# Reading an Antibody Interface, One Replacement at a Time

The target is a translation elongation factor from *Hexamita inflata*, a protein of the family that helps ribosomes build protein chains. The binder is an antibody Fv: one heavy-chain and one light-chain variable domain, each numbered sequentially.

Target sequence: MSKLVLSQQWRLCYAGVPQSKDEEAEYRKCFKSIGDFTSVQDFTEKFQFVERPSALPQKTGYCLMKNTILPMYEDEAHDNNGASRVRLTTGSPDQNDILWEKLVVGVLTGLFSHPSFTGIETRKNDRGEFCAVWMIGKQQVQDEGMKMLKEFLGVPEGFALSIQRQK

Starting binder sequences: VH: QVQLVESGGGVVQPGRSLRLSCAASGFFIWLRDMHWVRQAPGKGLEWVAVIYEDDDKESYIESVKGRFTISRDNSKNTLYLQMNSLRVEDTAVYYCALNLDDSTGGLDNWGQGTLVTVSS VL: DVVMTQSPLSLAVTLGQPASISCRSTQSLVDSKGNTLLNWFQQRPGQSPRRLIYKASNRDSGVPDRFSGSESGTDFTLKISRVEAEDVGLYYCMQSLQTPRTFGQGTKVEIK

Predicted starting complex, target first:
């Protein structure tokens, strides 16, 4: 099987329970790098045993971001760069696993290489689980990315998917 | 430290609109539920609306549903209340508030308030 | 909606004497973890509300220990053991178990 090289480095992090939401430096500490990759083969070799989101403890999750970007408005890539967050919710933990895995395929197939995207995340909270897509740039650039994302996600039969853009 | 500063209040005629702002500092609003509470002159406190941290779900008191919209701009750390079709009974000081300490369950931080007067 | 009823609505107290404010809820305020989600607020003249008590009986940081809260079923009491001049103002109970959050009508405390 050929090695498919990605356009940039990606980092998979575990997102732990934050000890504080009040300070940027303390919030950043909840993200623990699992590893980096630059190819599809590298990804599959390093992460084949990573648990599905539904198997994670409450209030934890994953993020898969370009380079070393973190899923927060305060990150240098997001700050003063028109950052927005596309929140994706499903009807169950099993459906959220499927959604997360589909978004990971989007990373591996180059969908999220578009300059409007910085990465994807998933997390469990008291009211359920979700996935999110982080975006940057001017409105027109983000609208292009949003169109690509919606086409990629589609409307799966019997799959409850809610898409909400947060600014 | 933690600070909440409301603005945008004023005198308007019934049926008009106003947008209130709440500038936050010392914490990040995208990681918190944020609330509006109002107090008519000489009257008690009335909770108005919340926007939830995790899904931006909104909830309102019945008297403002369909007229008021709570929202926020997370990159500006600012909460908003869009008030449409204003009525005389909406006259009040409007406070933004939150519960910063998750372990306590109440509203532990409040702004100074901004006055909205609806009169012809 | 949960209705919160305060009594008295107005209270005139001599300096140094105790004051007691009652609040009644139309339903239990106990959450699934056994916490009673009842709060007390003070609003001094011309100021924003300030939380005094959370979870029915816990004082917030910086609140003098002359303030205490108690509960019995759906009845709640805020006590001031010795009223001081700075205690003049409005006092509210609020339930935070359900949305919408609901306040009592308020109790005005004055020095006579």
């Amino acid at each position: 099987m050929s090695k498919l090289v990605l356009s940039q480095q990606w980092r998979l992090c575990y997102a732990g329970v934050p000890q504080s939401k009040d300070e940027e430096a303390e919030y950043r500490k909840c993200f623990k790098s699992i590893g980096d990759f630059t190819s599809v083969q590298d990804f599959t070799e390093k992460f084949q045993f990573v648990e599905r989101p539904s198997a994670l403890p409450q209030k934890t999750g994953y993020c898969l971001m370009k380079n070393t970007i973190l899923p927060m408005y305060e990150d240098e890539a997001h700050d003063n760069n028109g950052a927005s967050r596309v929140r994706l919710t499903t009807g169950s933990p099993d459906q959220n696993d499927i959604l997360w895995e589909k978004l990971v395929v989007g990373v591996l197939t180059g969908l999220f290489s578009h300059p409007s995207f910085t990465g994807i995340e998933t997390r469990k909270n008291d009211r359920g689980e979700f996935c999110a897509v982080w975006m940057i740039g001017k409105q027109q650039v983000q609208d292009e990315g949003m169109k690509m994302l919606k086409e990629f996600l589609g409307v799966p039969e019997g799959f409850a998917l809610s898409i909400q853009r947060q600014k | 430290q933690v600070q909440l500063v409301e603005s945008g209040g004023g005198v308007v005629q019934p049926g008009r609109s106003l947008r209130l702002s709440c500038a936050a500092s010392g914490f990040f609003i995208w990681l918190r539920d944020m609330h509006w509470v109002r107090q008519a002159p000489g009257k008690g406190l009335e909770w108005v609306a919340v926007i939830y941290e995790d899904d931006d779900k909104e909830s309102y008191i019945e008297s403002v549903k369909g007229r008021f919209t709570i929202s926020r701009d997370n990159s500006k750390n600012t909460l908003y209340l869009q008030m449409n079709s204003l009525r005389v009974e909406d006259t009040a000081v409007y406070y933004c508030a939150l519960n910063l300490d998750d372990s306590t369950g109440g509203l532990d931080n409040w702004g100074q308030g901004t006055l909205v007067t609806v009169s012809s | 909606d949960v209705v919160m009823t305060q009594s008295p609505l107005s209270l005139a107290v001599t300096l140094g004497q105790p004051a007691s404010i009652s609040c009644r809820s139309t339903q239990s305020l106990v959450d699934s973890k056994g916490n009673t989600l009842l709060n007390w607020f003070q609003q001094r003249p011309g100021q924003s509300p300030r939380r005094l008590i959370y979870k029915a009986s816990n004082r917030d940081s910086g609140v003098p220990d002359r303030f205490s809260g108690s509960e019995s079923g759906t009845d709640f009491t805020l006590k001031i053991s010795r009223v001081e001049a700075e205690d003049v103002g409005l006092y509210y109970c609020m339930q935070s178990l359900q949305t919408p959050r609901t306040f009592g009508q308020g109790t005005k405390v004055e020095i006579k």

Every structure, contact and outcome here is computed by a structure prediction model; nothing has been confirmed by experiment.

In the starting design, the heavy chain makes all the listed contacts. Its first loop, CDR-H1, lies along target residues K21 to Y27 and M72 to E74: F28, W30 and L31 pack there, while R32 pairs with D22 but sits near the like-charged K21. In CDR-H2, D54, D55 and D56 reach R87, N125 and Q166. In CDR-H3, L100 packs on D22 and D102 forms a salt bridge with K21. Framework residue N74 touches Y73 and K167.

Each step is compared with the baseline, meaning the best design so far.

## Step 1: D to A at position 56

Q: Heavy-chain D56, in CDR-H2, hydrogen-bonds to target Q166 and packs on it. How does binding shift, if at all, with D to A at position 56?

A: It is predicted to shift downward, and the baseline stays. The model finds no reliable placement for A56. Alanine's side chain cannot hydrogen-bond, so the lost link to Q166 may be the reason.

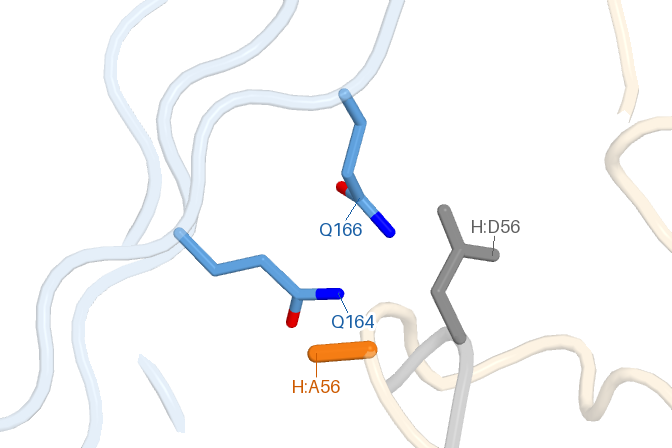
Heavy-chain D to A at position 56, laid onto the earlier design's pose near target Q164 and Q166, with the old side chain gray, the new one orange and the target blue. These views use one predicted model apiece and draw its polar contacts as dashes; a bond that most other predictions lack is treated as absent in the text.

## Step 2: F to L at 28, L to V at 31, D to E at 54

Q: I only have budget for variants that improve binding. In the heavy chain, F28 packs on target D22, E23, E24 and E74; L31 packs on K21 and Y27; D54 hydrogen-bonds to N125 and, through its backbone, to R87. Do F to L at position 28, L to V at position 31 and D to E at position 54 qualify together?

A: They don't; predicted binding goes down by a large margin, and the baseline stays. None of the three new residues settles into a trustworthy position. Valine is smaller than leucine and may fill the space by K21 and Y27 less well, but the replacements can't be separated.

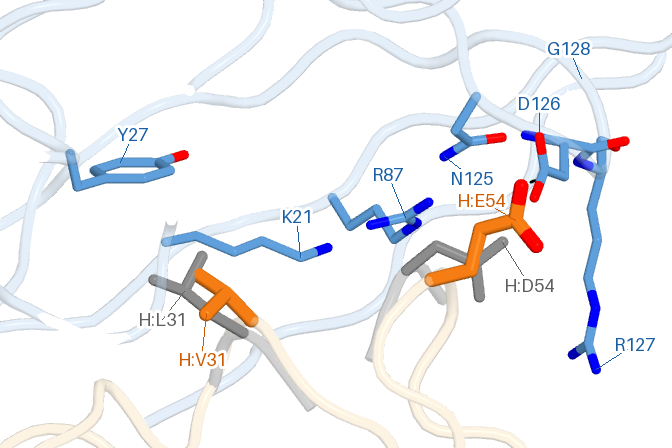
Heavy-chain D to E at position 54 and L to V at position 31, near target K21, Y27, R87, N125 and R127.

## Step 3: F to M at 28, R to H at 32, L to H at 100

Q: Against the same baseline, heavy-chain F28 packs on target D22, E23, E24 and E74, R32 pairs with D22 beside K21, and L100 packs on D22. Would F to M at position 28, R to H at position 32 and L to H at position 100 help or hurt the interaction with the target?

A: Help, by the model's estimate, and this design becomes the baseline. M28 packs on E24, Y27 and E74. H32 keeps its packing on K21 but loses the salt bridge to D22, while H100 gains a hydrogen bond to D22. A polar histidine plausibly suits that acidic neighbor better than leucine, though the gain belongs to the set.

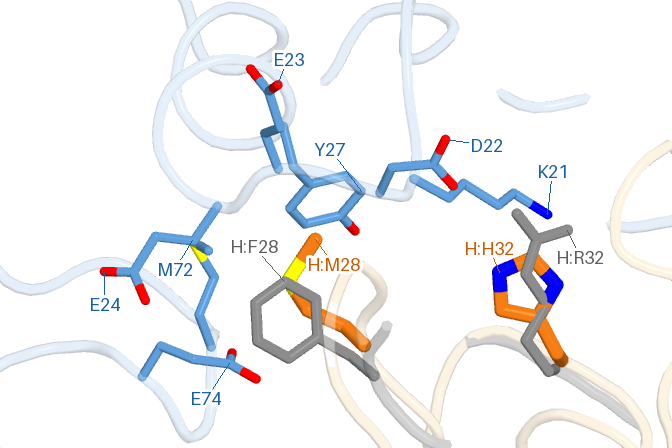
Heavy-chain F to M at position 28 and R to H at position 32, near target K21, D22, E24, Y27 and E74.

## Step 4: W to Y at 30, D to A at 56, K to G at 57, light-chain R to Y at 101

Q: Heavy-chain W30 packs on target Y27, M72 and Y73 and hydrogen-bonds to E74. D56 now makes only faint contact with Q164 and Q166, and heavy-chain K57 and light-chain R101 have no steady contact. Verdict on heavy-chain W to Y at position 30, D to A at position 56 and K to G at position 57, with light-chain R to Y at position 101?

A: Beneficial, as predicted, and carried forward. Y30 packs on Y73 and E74, and hydrogen-bonds to E74 and to the backbone of Y73. D55 gains a salt bridge with R85, while D54 loses its links to R87 and N125. Tyrosine keeps an aromatic ring and a polar group, which may preserve this site, but no single replacement earns the credit.

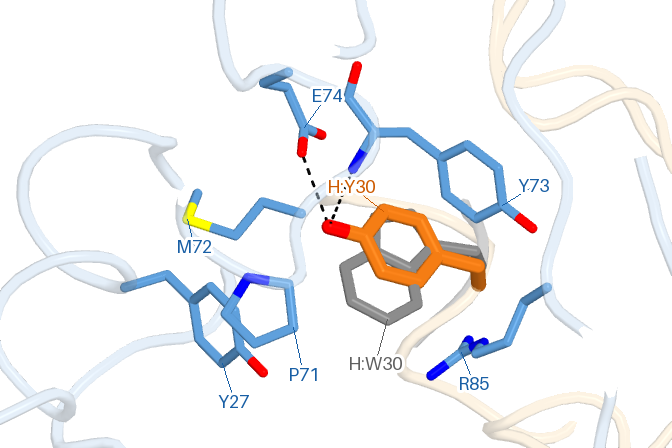
Heavy-chain W to Y at position 30, near target Y27, M72, Y73 and E74.

## Step 5: M to F at 28, Y to R at 30, H to F at 100

Q: In the heavy chain, M28 pairs backbone to backbone with target K21 and packs on K21, E24, Y27 and E74. Y30 holds Y73 and E74, and H100 hydrogen-bonds to D22. Do M to F at position 28, Y to R at position 30 and H to F at position 100 cost us anything in binding to the target?

A: Yes, much of the binding is predicted to be lost, and the baseline stays. The model gives no dependable view of the new contacts. Phenylalanine's side chain cannot replace the hydrogen bond from H100, one possible factor among three.

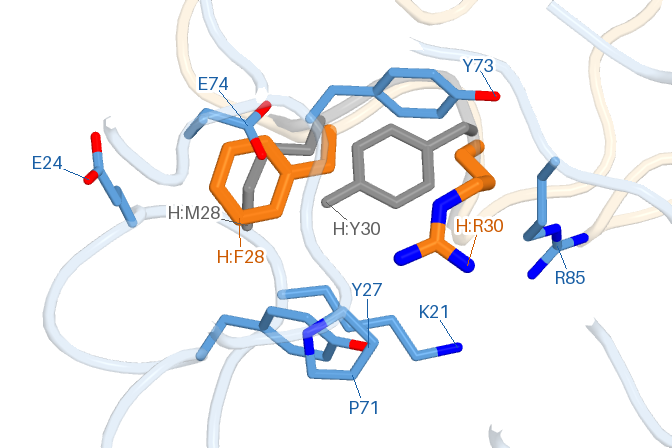
Heavy-chain M to F at position 28 and Y to R at position 30, near target K21, E24, Y27, Y73 and E74.

## Step 6: G to Y at 26, Y to L at 30, D to S at 102

Q: Heavy-chain G26 only grazes target D22, Y30 holds Y73 and E74, and D102 forms a salt bridge with K21. How would binding shift with G to Y at position 26, Y to L at position 30 and D to S at position 102?

A: Sharply downward, the model predicts; the baseline is unchanged. The new residues have no clear placement. Serine is uncharged and cannot keep the salt bridge to K21, which may contribute.

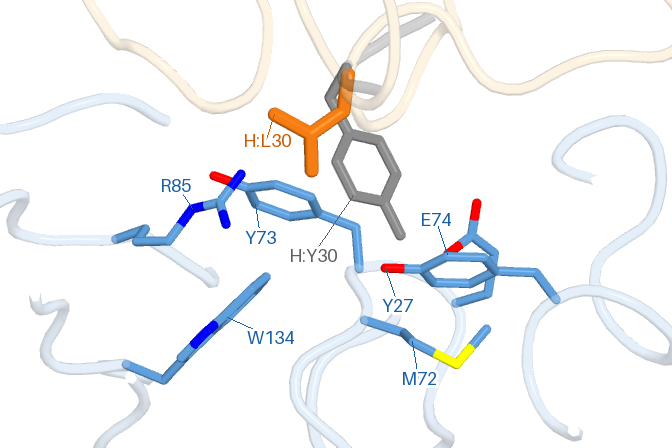
Heavy-chain Y to L at position 30, laid onto the earlier design's pose near target Y27, M72, Y73, E74 and W134.

## Step 7: G to N at 26, L to G at 31, A to Q at 56

Q: Only improvements fit the budget. Heavy-chain G26 grazes target D22, L31 packs on K21 and Y27 with a backbone hydrogen bond to K21, and A56 lightly meets R87, R127 and Q164. Do G to N at position 26, L to G at position 31 and A to Q at position 56 qualify?

A: They don't; binding is expected to fall far, and the baseline stays. No new contacts can be read with confidence. Glycine has no side chain to pack where L31 did, a likely but unisolated cause.

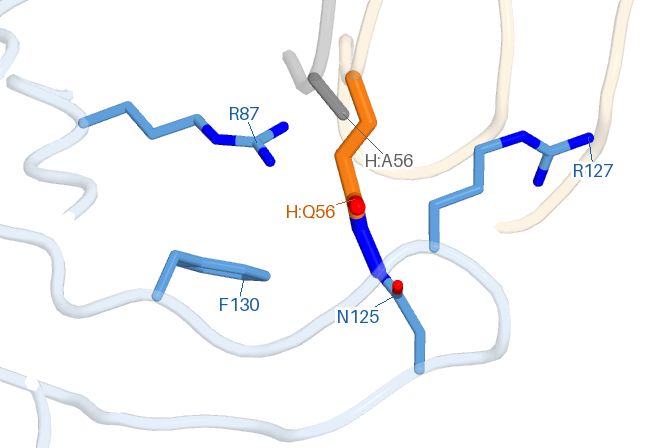
Heavy-chain A to Q at position 56, near target R87, N125, R127 and F130.

## Step 8: I to A at 29, S to K at 103, light-chain N to D at 35

Q: Heavy-chain I29 and S103 and light-chain N35 all lack steady contact with the target. Would heavy-chain I to A at position 29 and S to K at position 103, with light-chain N to D at position 35, help or hurt?

A: Help, according to the prediction, and the set joins the baseline. Yet none of the new residues gains a steady contact, and M28 loses its packing on E74. The contacts don't explain this gain.

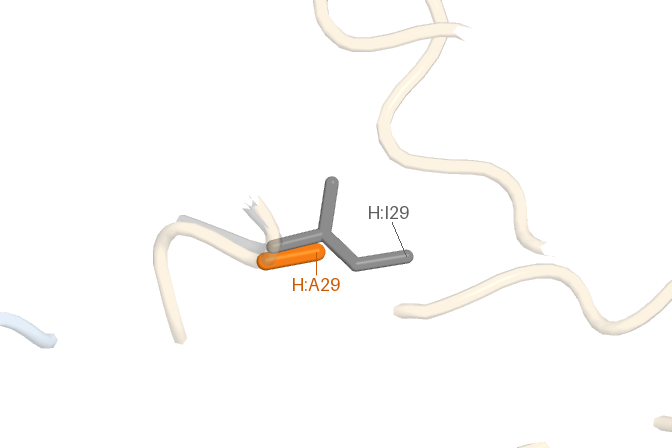
Heavy-chain I to A at position 29, with no target residue close enough to be drawn.

## Step 9: L to I at 31, Y to P at 52, D to E at 55, D to N at 102

Q: In the heavy chain, L31 holds target K21 and Y27, Y52 packs on R127, D55 packs on Q166, and D102 forms salt bridges with K21 and K59. Verdict on L to I at position 31, Y to P at position 52, D to E at position 55 and D to N at position 102?

A: Strongly detrimental in the model, so the baseline stays. I31 keeps Y27 but loses K21, and M28 also lets go of K21. P52 still packs on R127, and E55 on Q166. N102 only brushes K59, perhaps because asparagine lacks the charge for a salt bridge.

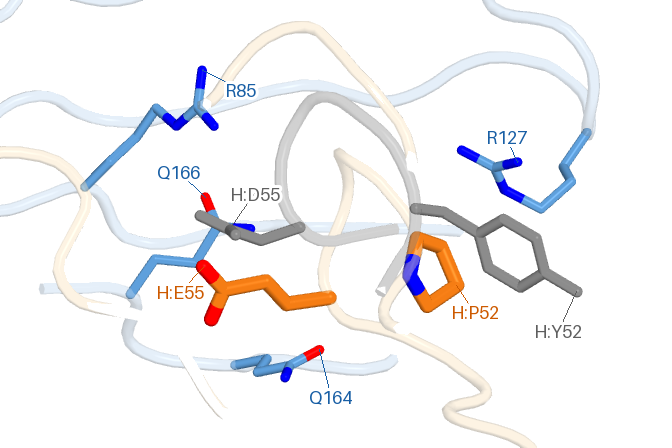
Heavy-chain D to E at position 55 and Y to P at position 52, near target R85, R127, Q164 and Q166.

## Step 10: D to E at position 55

Q: Heavy-chain D55 packs on target Q166. Does D to E at position 55, alone, cost us anything in binding to the target?

A: No real cost; predicted binding holds about level, and the baseline keeps D55. E55 packs on R85 and Q166 and forms a salt bridge with R85, while N74 loses its hydrogen bond to the backbone of K167. Both residues are acidic, which may be why the exchange is tolerated.

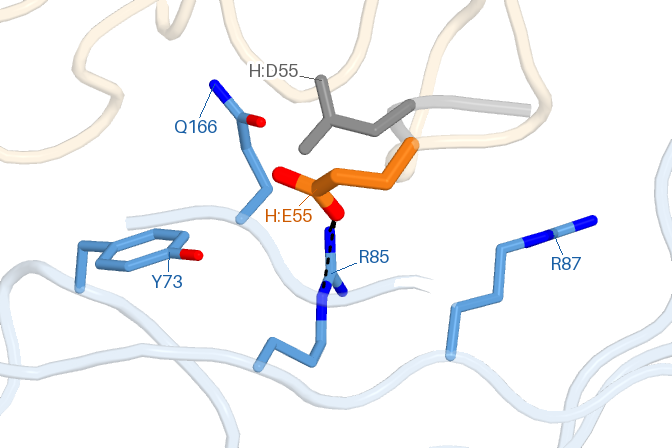
Heavy-chain D to E at position 55, near target Y73, R85, R87 and Q166.

## Step 11: M to Y at 28, L to R at 31, D to Y at 55

Q: Heavy-chain M28 packs on target K21, E24 and Y27, L31 on K21 and Y27, and D55 on Q166. How does binding shift with M to Y at position 28, L to R at position 31 and D to Y at position 55?

A: It is predicted to shift far downward, and the baseline stays. Y28 moves to D22 and E74, and Y55 still packs on Q166. R31 gains a salt bridge with E74 but remains against K21, where two positive charges may repel. New contacts, then, don't guarantee a better prediction.

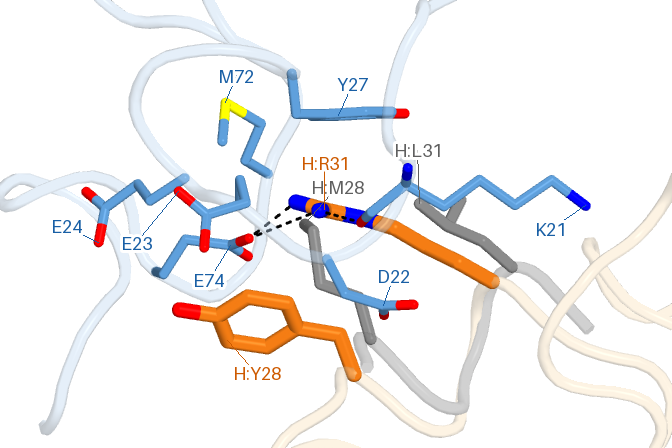
Heavy-chain M to Y at position 28 and L to R at position 31, near target K21, D22, E24, Y27 and E74.

## Step 12: G to D at 26, Y to K at 30, Y to L at 52

Q: With budget only for gains, consider heavy-chain G26, which grazes target D22; Y30, which packs on Y73 and hydrogen-bonds to E74; and Y52, which packs on R127. Do G to D at position 26, Y to K at position 30 and Y to L at position 52 qualify?

A: They don't; binding goes down steeply in the prediction, and the baseline stays. L52 still packs on R127, but K30 has only faint contacts and no hydrogen bond to E74. Lysine lacks an aromatic ring to pack on Y73, a plausible part of the loss.

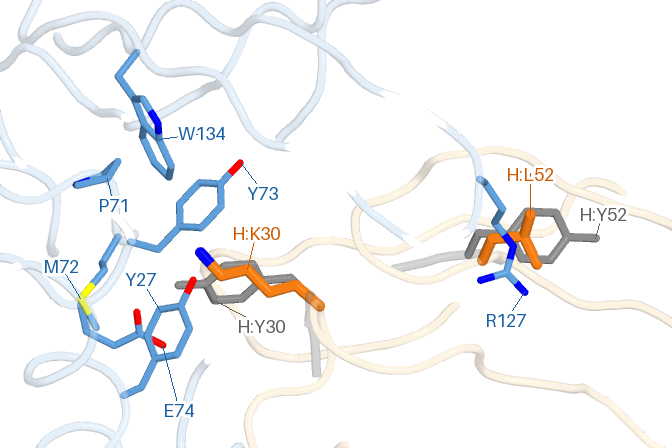
Heavy-chain Y to K at position 30 and Y to L at position 52, near target Y27, M72, Y73, E74 and R127.

## Step 13: G to R at 26, D to L at 33, D to G at 54

Q: Heavy-chain G26 grazes target D22, D33 forms a salt bridge with R127, and D54 forms one with R85 while packing on F130. Would G to R at position 26, D to L at position 33 and D to G at position 54 help or hurt?

A: Hurt, and badly, by the model's reckoning; the baseline stays. The new arrangement is too uncertain to describe. Neither leucine nor glycine can supply the negative charge that met those arginines, which may matter here.

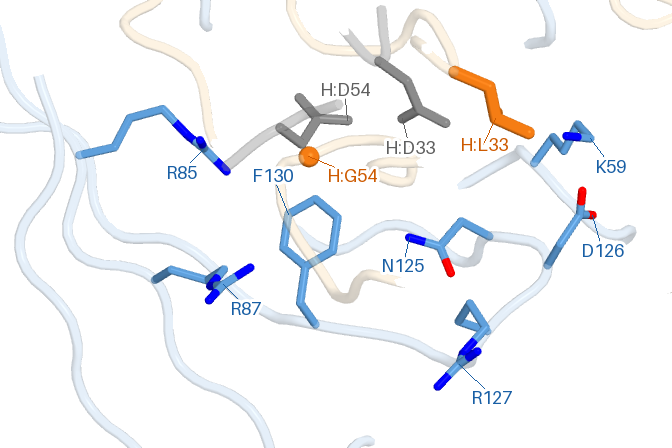
Heavy-chain D to G at position 54 and D to L at position 33, near target R85, R87, R127 and F130.

## Step 14: L to D at 31, Y to H at 52, E to N at 53, D to L at 102

Q: Heavy-chain L31 holds target K21 and Y27, Y52 packs on R127, E53 forms salt bridges with K21 and R127, and D102 with K21 and K59. Verdict on L to D at position 31, Y to H at position 52, E to N at position 53 and D to L at position 102?

A: Detrimental by a wide margin, the model predicts, and the baseline stays. Its contacts can't be read reliably. Positions 53 and 102 both lose negative charge facing basic target residues, a possible cause.

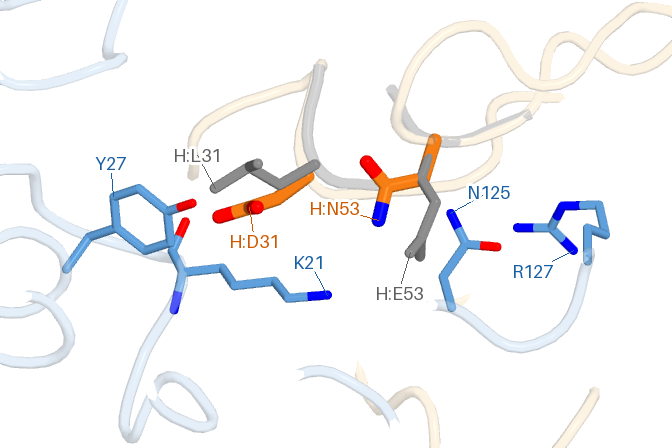
Heavy-chain L to D at position 31 and E to N at position 53, laid onto the earlier design's pose near target K21, Y27, N125 and R127.

## Step 15: F to L at 27, Y to D at 30, D to A at 102

Q: Heavy-chain F27 lightly touches target K21 and D22, Y30 packs on Y73 and hydrogen-bonds to E74, and D102 forms salt bridges with K21 and K59. Do F to L at position 27, Y to D at position 30 and D to A at position 102 cost us any binding?

A: Yes, a large loss is predicted, and the baseline stays. L27 gains a backbone pairing with D22, and D30 still packs on Y73 but loses E74. A102 has no steady contact, as expected of a side chain without charge, though the loss is shared by three replacements.

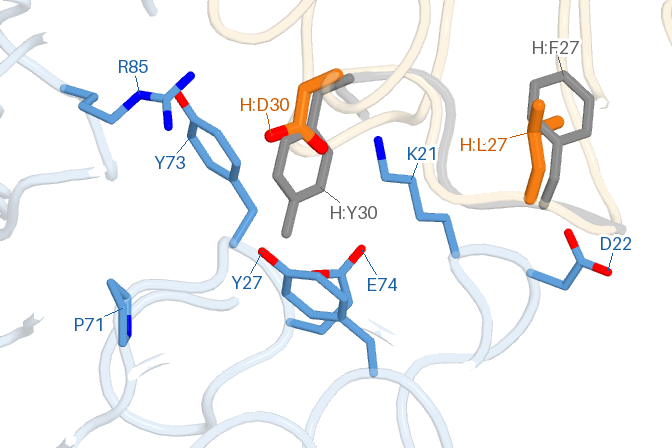
Heavy-chain Y to D at position 30 and F to L at position 27, near target K21, D22, Y73 and E74.

## Step 16: Y to W at position 30

Q: Heavy-chain Y30 packs on target Y73 and hydrogen-bonds to E74. How does binding shift if Y to W at position 30, the starting design's residue, is made alone?

A: It is predicted to shift upward, and this design becomes the baseline. W30 packs on M72, Y73 and W134 and keeps the hydrogen bond to E74. M28 regains packing on E74, and D55 hydrogen-bonds to Y73, while N74 loses its own hydrogen bond there. Tryptophan's larger aromatic surface is the likely reason.

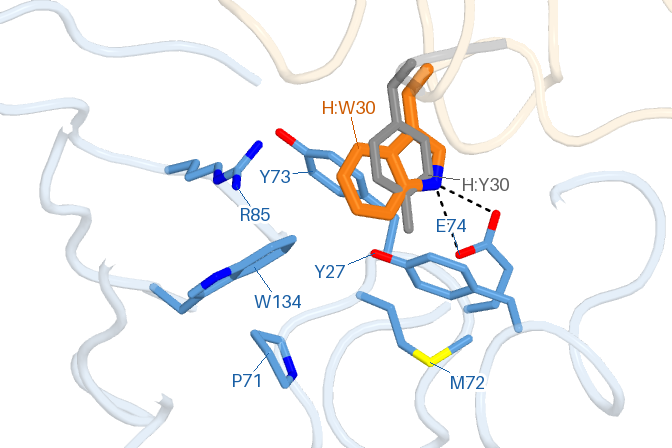
Heavy-chain Y to W at position 30, near target M72, Y73, E74 and W134.

## The best design

The design from step 16 is the overall best, predicted to bind far better than the start.

Final binder sequences: VH: QVQLVESGGGVVQPGRSLRLSCAASGFMAWLHDMHWVRQAPGKGLEWVAVIYEDDAGESYIESVKGRFTISRDNSKNTLYLQMNSLRVEDTAVYYCALNHDDKTGGLDNWGQGTLVTVSS VL: DVVMTQSPLSLAVTLGQPASISCRSTQSLVDSKGDTLLNWFQQRPGQSPRRLIYKASNRDSGVPDRFSGSESGTDFTLKISRVEAEDVGLYYCMQSLQTPYTFGQGTKVEIK

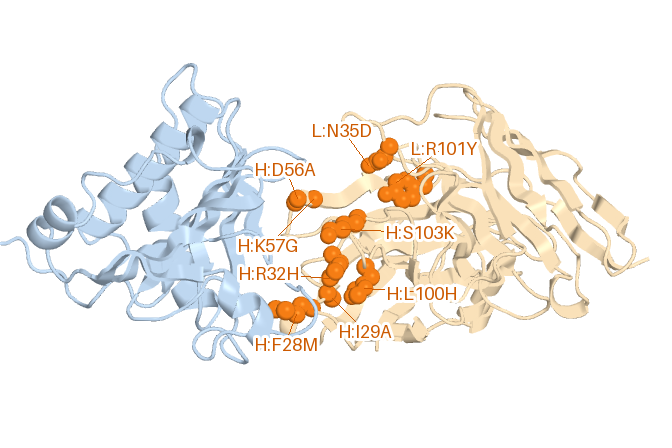
The whole final complex, with the target pale blue, the binder pale orange and the side chains that differ from the start shown as orange spheres.

## What this target wants from a binder

The predictions favor a heavy chain that packs at CDR-H1 and presents acids around it. Position 30 wants a large aromatic side chain against M72, Y73 and W134 that also hydrogen-bonds to E74. Tryptophan beats tyrosine when tested alone, while arginine, leucine, lysine and aspartate appear only in sets that lose badly. Position 31 favors leucine against K21 and Y27: valine, glycine, isoleucine, arginine and aspartate all sit in losing sets, so the pattern is consistent but never isolated. Methionine at 28 and histidine at 100 arrive in a gaining set and remain.

The target's basic residues call for acids: D102 and E53 toward K21, D33 toward R127, and D54 toward R85. Sets that remove these charges fare far worse, though always with other replacements present. Even D to E at 54 falls in a losing set, whereas position 55 accepts either acid about equally.

Avoid placing positive charge at 31, beside K21, and be wary of replacing G26, since every set that does so loses heavily. Position 56 depends on context: alanine loses alone at the start, yet sits in a later set that gains. The light chain shows no steady contacts, so its part in the gains remains unexplained.